# Minibinder against a Caldilineaceae flavoprotein domain

## The target and its site

The target was a flavoprotein domain-containing protein from a Caldilineaceae bacterium; proteins of this broad class typically work with a flavin cofactor. The sequence may be one domain of it. The binder was a 70-residue minibinder with a short N-terminal loop and three helices. Every structure and every outcome on this page was computed, and nothing was measured.

Target sequence: MDDANAIFLFVTGAGSCVQVPELIRALLGHEYTVYSVLTPNVAQVTPPAPLMAIPGNHWIHAYRQEPLDRYPFGRLLVAPCTFNTFNKIALGLADNLVTAMIADGLGAGCPVMIAPSMNRGLWAHPQTKTSLARLESWGCHIVPPQVTEQQVTMAPIETIVNRVVARESTTGTKQRT

Starting binder sequence: MYTEEEKENAREYLYEELRERGFPPDGEYPSDEAKAAAEAYIAAFDKYMESETSEDEQALMDAWREVRKQ

Predicted complex (target, then binder):
């Protein structure tokens, strides 16, 4: 088992969840081992079954499930990341499996990448700015959403994946005092 | 585009999901309303997995919401 090749994909309940199968296929196409974890709110937005259907994806439901007996390790990707989860991560909450695993991963120094997916009002919210600064100060990489006159949407899947691949070359180096 | 394997995987998860809610596709439903909602959800799912259109996706999400109300 190659822990360095593992990506933990944390899926939160945004309308852009319909893009998750494409994201999983792209990560598998880059030969990552993909472990996917859903927040409870995903089911409020879309049925989970089509999201988790891609062969090669490992749907994680609990800490006792393999490979979580050895977790934390690997790289963490939160996509789509709702306003709610974005702020929970920045506050250090661990109130569901997703937030608990991200907190564990951050504490262990796992690389964390976050692709926000929230509407214009929430993206502009003062708390989003505060959380963004906090997450960046911890070394998290925020993949900027697409901003147009009409809407704010999650970054394109290709952009997210390119950023995941690009950070692979820098995973052993941290610039801290 | 979902492959045939992906469609089968998704259907297995969907049936497991319905069973966990007490709506086994091959068993007893708690009400006529729950049965109707579950059958509509399965039908919308099958249609969406074949067509993958935005219209069928919305219908699937609507049918899922009706199941959740039961």

The site on the target was small and mostly nonpolar. Its core ran from Ala43 to Pro55, rich in proline and alanine, with Val18, Pro21 and Arg25 alongside. Arg25 was its one charged residue, and Gln44 and Thr46 added some polarity.

In the starting model, helix 1 of the binder covered the Ala49 to Pro55 end. Glu6 formed a salt bridge with the target's Arg25, and Asn9 hydrogen-bonded to the backbone of the target's Ala53. Tyr2, Phe45 and Met49 packed on the target's Pro50. From helix 3, Leu60 and Trp64 packed on the target's Pro47, while Arg68 hydrogen-bonded to its Gln44. This design was the first baseline.

## Helix 1 and the N-terminal loop

Binding to the target after M1W/N9D: greatly reduced, tentatively, in the prediction. Met1 had only grazed the target's Arg25, whereas Asn9 had packed on the target's Ala53 and hydrogen-bonded to its backbone. The mutant gave no reliable placement, so its new contacts can't be read. Asp9 may have suited the spot poorly by adding negative charge to a stretch of helix 1 already rich in glutamate. The baseline stayed as it was.

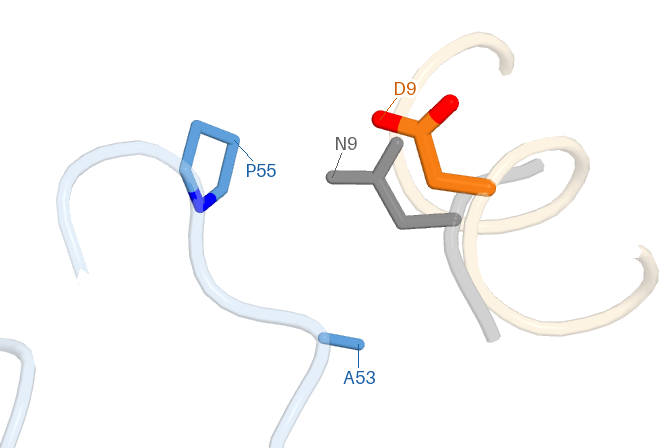
N9D, with the variant laid onto the earlier design's pose, near target Ala53 and Pro55 (old side chain gray, new one orange, target residues blue). Here and below, any dashes link polar atoms that lie close in one sampled model; the text counts only contacts that most of the models share.

With Y2F/N9E/Y41L, predicted binding weakened by a wide margin. In the baseline, Tyr2 packed on the target's Pro50, Asn9 held Ala53, and Tyr41 on helix 2 packed on Pro47. The model could not settle on a dependable pose for the mutant. Glu9 again put an acid into an acidic stretch, a possible cause, but the three replacements can't be separated. The baseline was kept.

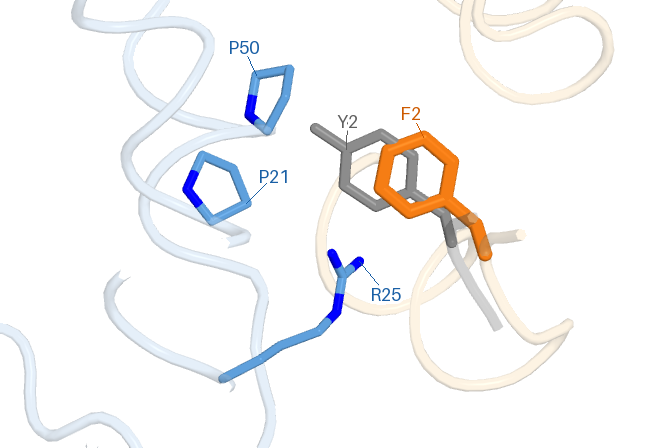
Y2F, with the variant laid onto the earlier design's pose, near target Pro21, Arg25 and Pro50.

In the E6M/A10L/E57R variant, the modelled interaction with the target was severely weakened. Glu6 had paired with the target's Arg25 and packed on Ala53, Ile54 and Pro55. Ala10 and Glu57 had made only marginal contact, the latter with Val18. No trustworthy arrangement came back. Met6 has no charge to offer Arg25, which probably contributed. The baseline was unchanged.

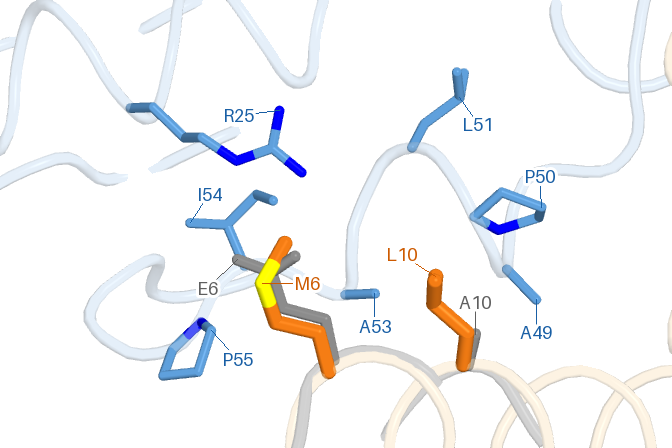
E6M and A10L, with the variant laid onto the earlier design's pose, near target residues including Arg25, Ala49, Ala53 and Pro55.

## Helix 3 beside Val18 and Thr46

The N9K/E57Y/L60Y mutant was predicted to bind the target better, and it became the new baseline. Lys9 gave up Asn9's hydrogen bond but still packed on the target's Ala53. On helix 3, Tyr57 now packed on the target's Val18 and hydrogen-bonded to Thr46, where Glu57 had made little contact. Tyr60 packed on Pro47 and Pro50; Leu60 had reached only Pro47. An aromatic residue with a hydroxyl plausibly suits a spot that pairs a nonpolar valine with a polar threonine, though the gain belongs to the set.

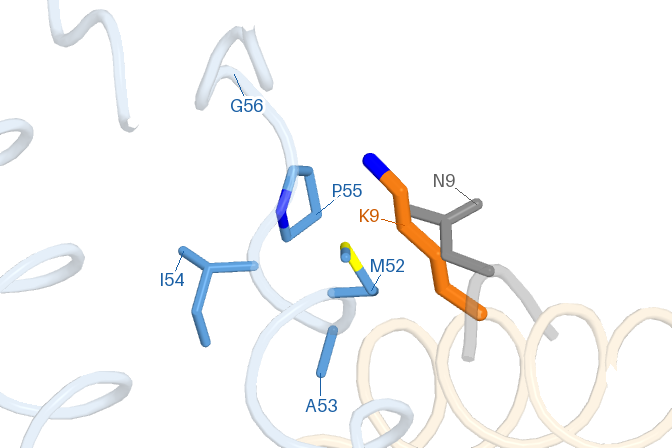
N9K, near target Met52, Ala53, Ile54, Pro55 and Gly56.

Y2D/Y57F/R65W is worth a look, because it was predicted to impair binding severely. In the new baseline, Tyr2 packed on the target's Pro21 and Ala53, Tyr57 held Val18 and Thr46, and Arg65 had no lasting contact. The mutant's pose was too uncertain to interpret. Asp2 would set a small charged group against nonpolar residues, and Phe57 lacks the hydroxyl needed for a side-chain hydrogen bond. Either could have hurt. The baseline stood.

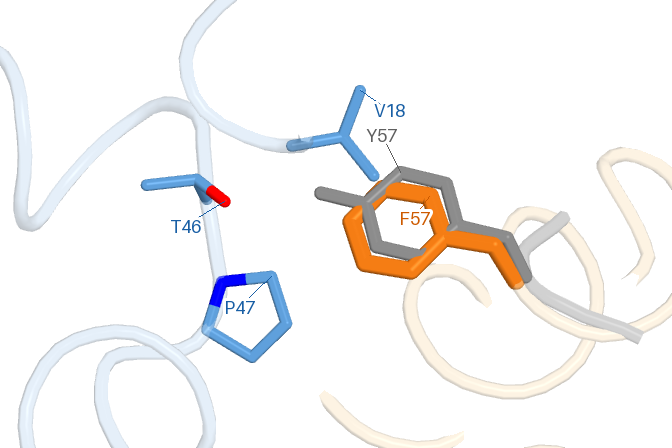
Y57F, with the variant laid onto the earlier design's pose, near target Val18, Thr46 and Pro47.

## Arg25 and the proline surface

Binding to the target after E6D/R68H: greatly reduced, tentatively, by computation. Glu6 had bridged to the target's Arg25, and Arg68, near the end of helix 3, had hydrogen-bonded to Gln44. No firm pose emerged. Asp6 kept the negative charge but is shorter, so it may have served Arg25 and the neighboring nonpolar residues less well. His68 could also have contributed. The baseline was retained.

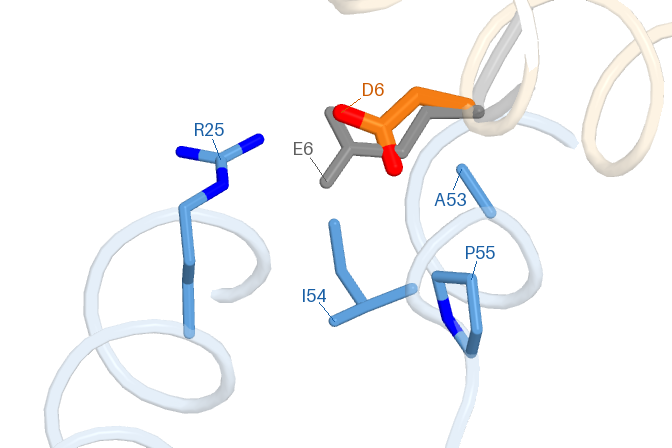
E6D, with the variant laid onto the earlier design's pose, near target Arg25, Ala53, Ile54 and Pro55.

With E17T/M49N, predicted binding weakened drastically. Glu17, on helix 1, had packed on the target's Pro48, and Met49, on helix 2, had packed on Pro50. The mutant's position on the target was left unresolved. Asn49 is more polar than methionine, a likely poor match for a proline, but Thr17 changed at the same time. The baseline was not replaced.

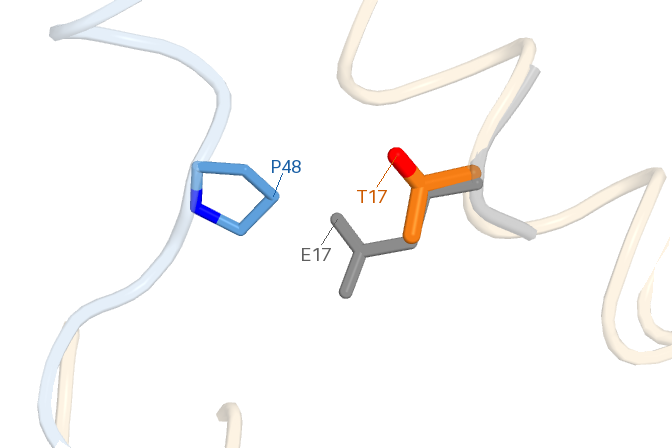
E17T, with the variant laid onto the earlier design's pose, near target Pro48.

In the E6Q/F45G variant, the modelled interaction with the target was very much weakened. This time there was a pose to read. Gln6 kept its packing on the target's Pro55 but lost the salt bridge with Arg25 and the contacts with Ala53 and Ile54. Gly45, on helix 2, lost Phe45's packing on Ala49. Tyr2 and Tyr41 picked up new contacts with the target, which evidently did not compensate. Losing a charge and an aromatic side chain together probably explains much of the drop. The baseline remained.

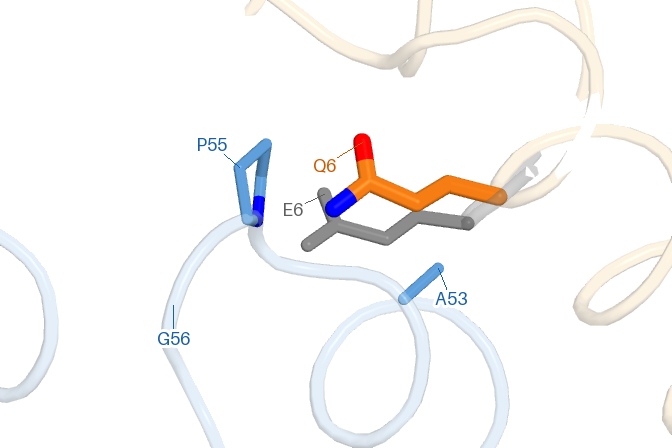
E6Q, with the old binder laid onto the new pose, near target Ala53, Pro55 and Gly56.

The Y2M/E5Q mutant was predicted to bind the target far worse. Met2 packed on the target's Pro50 instead of Pro21 and Ala53, while Gln5 still packed on Pro55, as Glu5 had. Elsewhere, Glu6 lost its packing on Ala53, Ala10 on Ala49 and Glu17 on Pro48, though Tyr13 and Tyr57 gained contacts. Since Gln5 kept its contact, the loss of the aromatic ring at position 2 is the more visible change, but the two weren't tested apart. The baseline held.

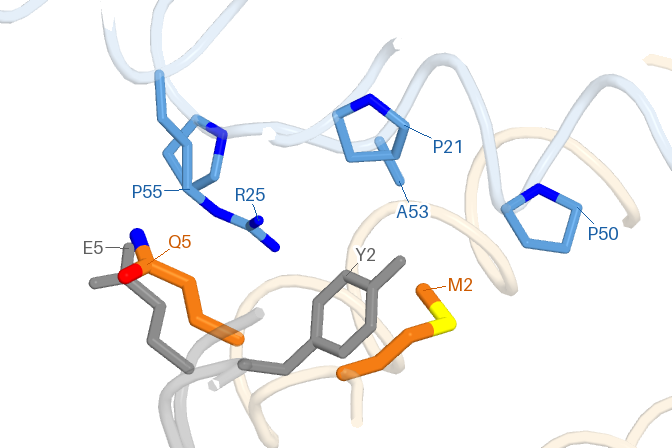
Y2M and E5Q, near target Pro21, Arg25, Pro50, Ala53 and Pro55.

## Around Pro50, Ala53 and Pro55

M49F/Y57H/R68S is worth a look, because it was predicted to impair binding to a large degree. It altered three contacting positions: Met49 on the target's Pro50, Tyr57 on Val18 and Thr46, and Arg68 on Gln44. The resulting complex was not modelled with any certainty. Ser68 is much smaller than arginine and may not have replaced its contact, but the contacts can't say which replacement mattered most. The baseline was kept.

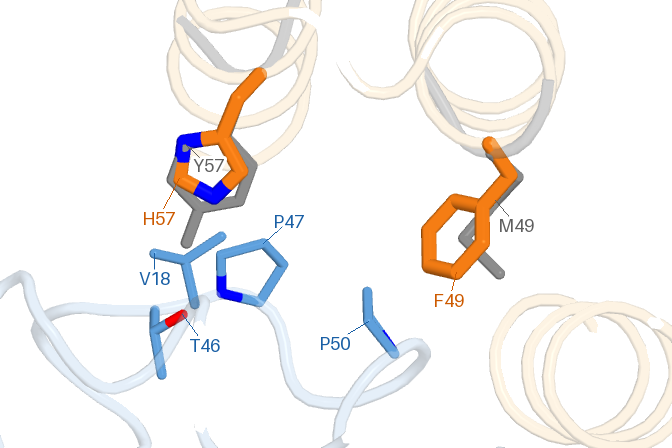
Y57H and M49F, with the variant laid onto the earlier design's pose, near target Val18, Thr46, Pro47 and Pro50.

Binding to the target after E6Q/K9E/Y13F: greatly reduced, tentatively, in the model. Glu6 had bridged to the target's Arg25, Lys9 had packed on Ala53, and Tyr13 had packed on Ala49 and Met52. No credible pose was found. Gln6 gave up the charge that paired with Arg25, while Glu9 reversed the charge at its own position; both are plausible culprits. The baseline was unaffected.

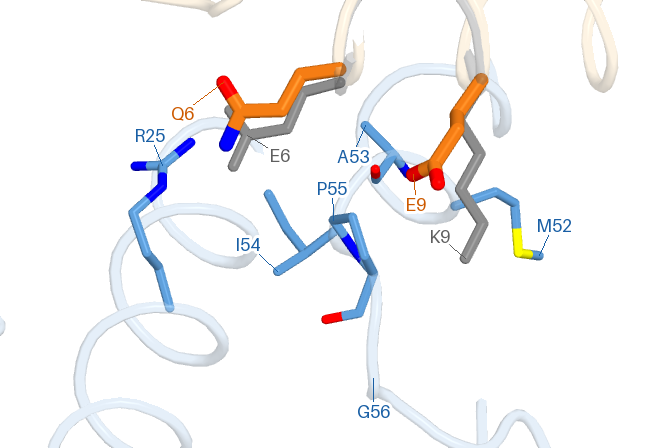
E6Q and K9E, with the variant laid onto the earlier design's pose, near target residues including Arg25, Met52, Ala53 and Pro55.

With E5H/E6L, predicted binding weakened sharply. Glu5 had packed on the target's Pro55, beside Glu6 with its bridge to Arg25. The model offered no placement worth trusting. Leu6 is nonpolar and cannot form a salt bridge, the likeliest problem, with His5 a possible second. The baseline stayed in place.

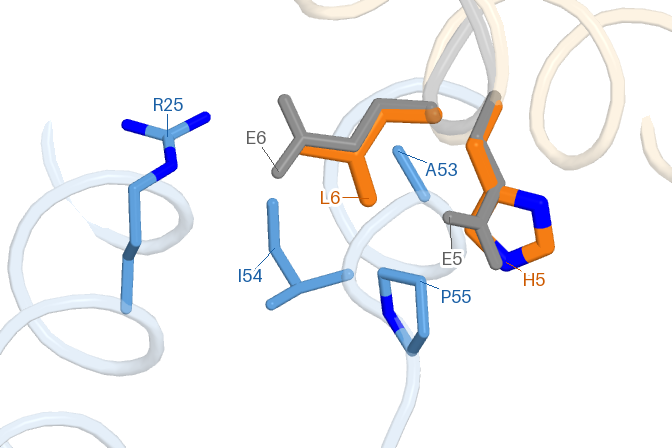
E6L and E5H, with the variant laid onto the earlier design's pose, near target Arg25, Ala53, Ile54 and Pro55.

## Pro47 and the helix 1 edge

In the F23L/Y60L variant, the modelled interaction with the target was strengthened, and this mutant became the baseline. Position 23, in a loop, made no steady contact either before or after. Leu60 packed on the target's Pro47 but gave up Tyr60's contact with Pro50. Lys9 gained packing on Ile54 and Pro55, and Tyr13 on Pro48, while Ala10 and Trp64 lost some contacts. A smaller nonpolar residue at 60 may have let helix 1 sit closer, but the contacts don't settle the matter.

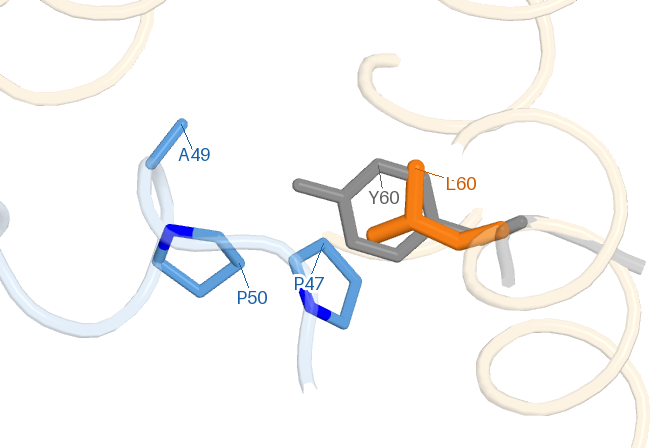
Y60L, near target Pro47, Ala49 and Pro50.

The E6M/A10F mutant was predicted to bind the target far worse. Met6 still packed on the target's Ala53 and Pro55, but the salt bridge with Arg25 was gone. Phe10 touched Ala49 and Ala53, where Ala10 had touched only Ala53. The whole pose shifted: Tyr2 left Pro21, and Glu5 and Lys9 lost packing on Pro55 and Ala53. The bulk of phenylalanine may have forced the shift, with the lost charge adding to the damage. The baseline was preserved.

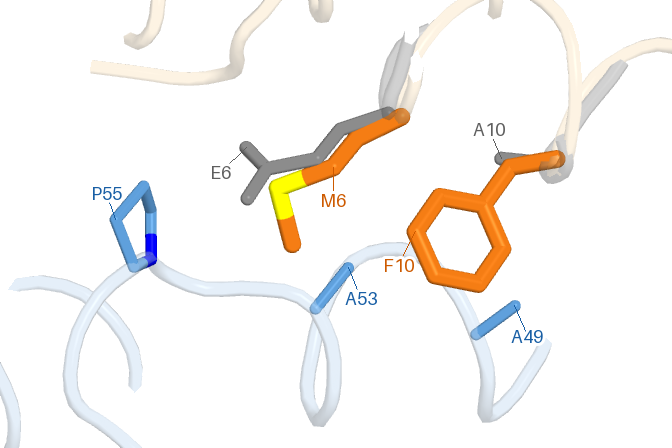
E6M and A10F, with the old binder laid onto the new pose, near target Ala49, Ala53 and Pro55.

Y2F/M61V is worth a look, because it was predicted to impair binding, by a plain rather than a large margin. Phe2 packed on the target's Pro21 and Ile54, losing Ala53. On helix 3, Val61 lost Met61's packing on Pro47 and only brushed Val45 and Thr46. Lys9 also lost Ile54 and Pro55. Valine's shorter side chain may explain the weaker hold at 61. The baseline did not change.

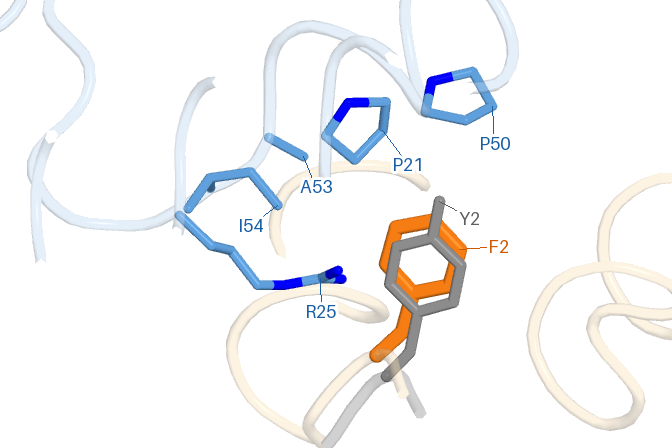
Y2F, near target Pro21, Arg25, Pro50, Ala53 and Ile54.

Binding to the target after K9R/M61K: improved, tentatively, in the prediction, and the mutant became the baseline. Arg9 packed on the target's Met52, Ala53 and Pro55, trading Lys9's contact with Ile54 for one with Met52. Lys61 kept the packing on Pro47, and Glu5 lost its contact with Pro55. Both new side chains are long enough to pack along nonpolar residues while carrying a positive charge, which may suit the edge of this site.

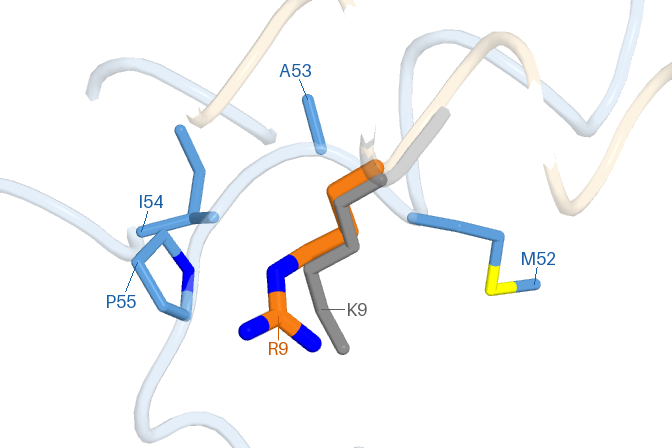
K9R, near target Met52, Ala53, Ile54 and Pro55.

## The finished interface

That K9R/M61K mutant was the overall best, predicted to bind far better than the starting design. It differed from the start by N9R, F23L, E57Y and M61K, with position 60 back to leucine.

Final binder sequence: MYTEEEKERAREYLYEELRERGLPPDGEYPSDEAKAAAEAYIAAFDKYMESETSEDYQALKDAWREVRKQ

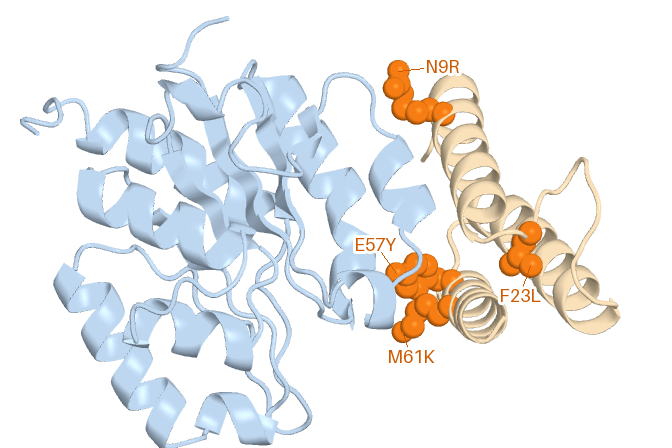
The whole final complex, target pale blue and binder pale orange, with the side chains that differ from the start as orange spheres.

## What this target wants from a binder

The predictions favor a mostly nonpolar binder surface with a few well-placed polar groups. At position 6, they favor glutamate, facing the target's Arg25: Asp, Gln, Met and Leu all appeared in much weaker mutants, though always with other replacements.

At position 9, a long basic side chain over the target's Ala53 and Pro55 is favored. Lysine and arginine came in with improvements, while both acids came in with large losses. Position 10 is best kept small, since Leu and Phe both accompanied losses, each time alongside E6M.

Tyrosine is favored at position 2, against the target's Pro21 and Ala53; Phe, Met and Asp all came with losses. It is also favored at 57, where it meets Val18 and Thr46. Phe and His there came in weaker mutants, as did Arg when the starting glutamate was replaced.

For the proline surface, the predictions favor keeping Phe45 and Met49 near the target's Pro50, and Leu60 and Trp64 on Pro47. Tyr60 was also tolerated, having arrived with an improvement. At 61, lysine looks better than valine. Arg68, beside the target's Gln44, is best left alone, although its replacements were never isolated.

What to avoid is an acid at 9, bulk at 10, and the loss of the charge at 6. Because nearly every mutant combined replacements, these are leanings to test one at a time, not settled rules.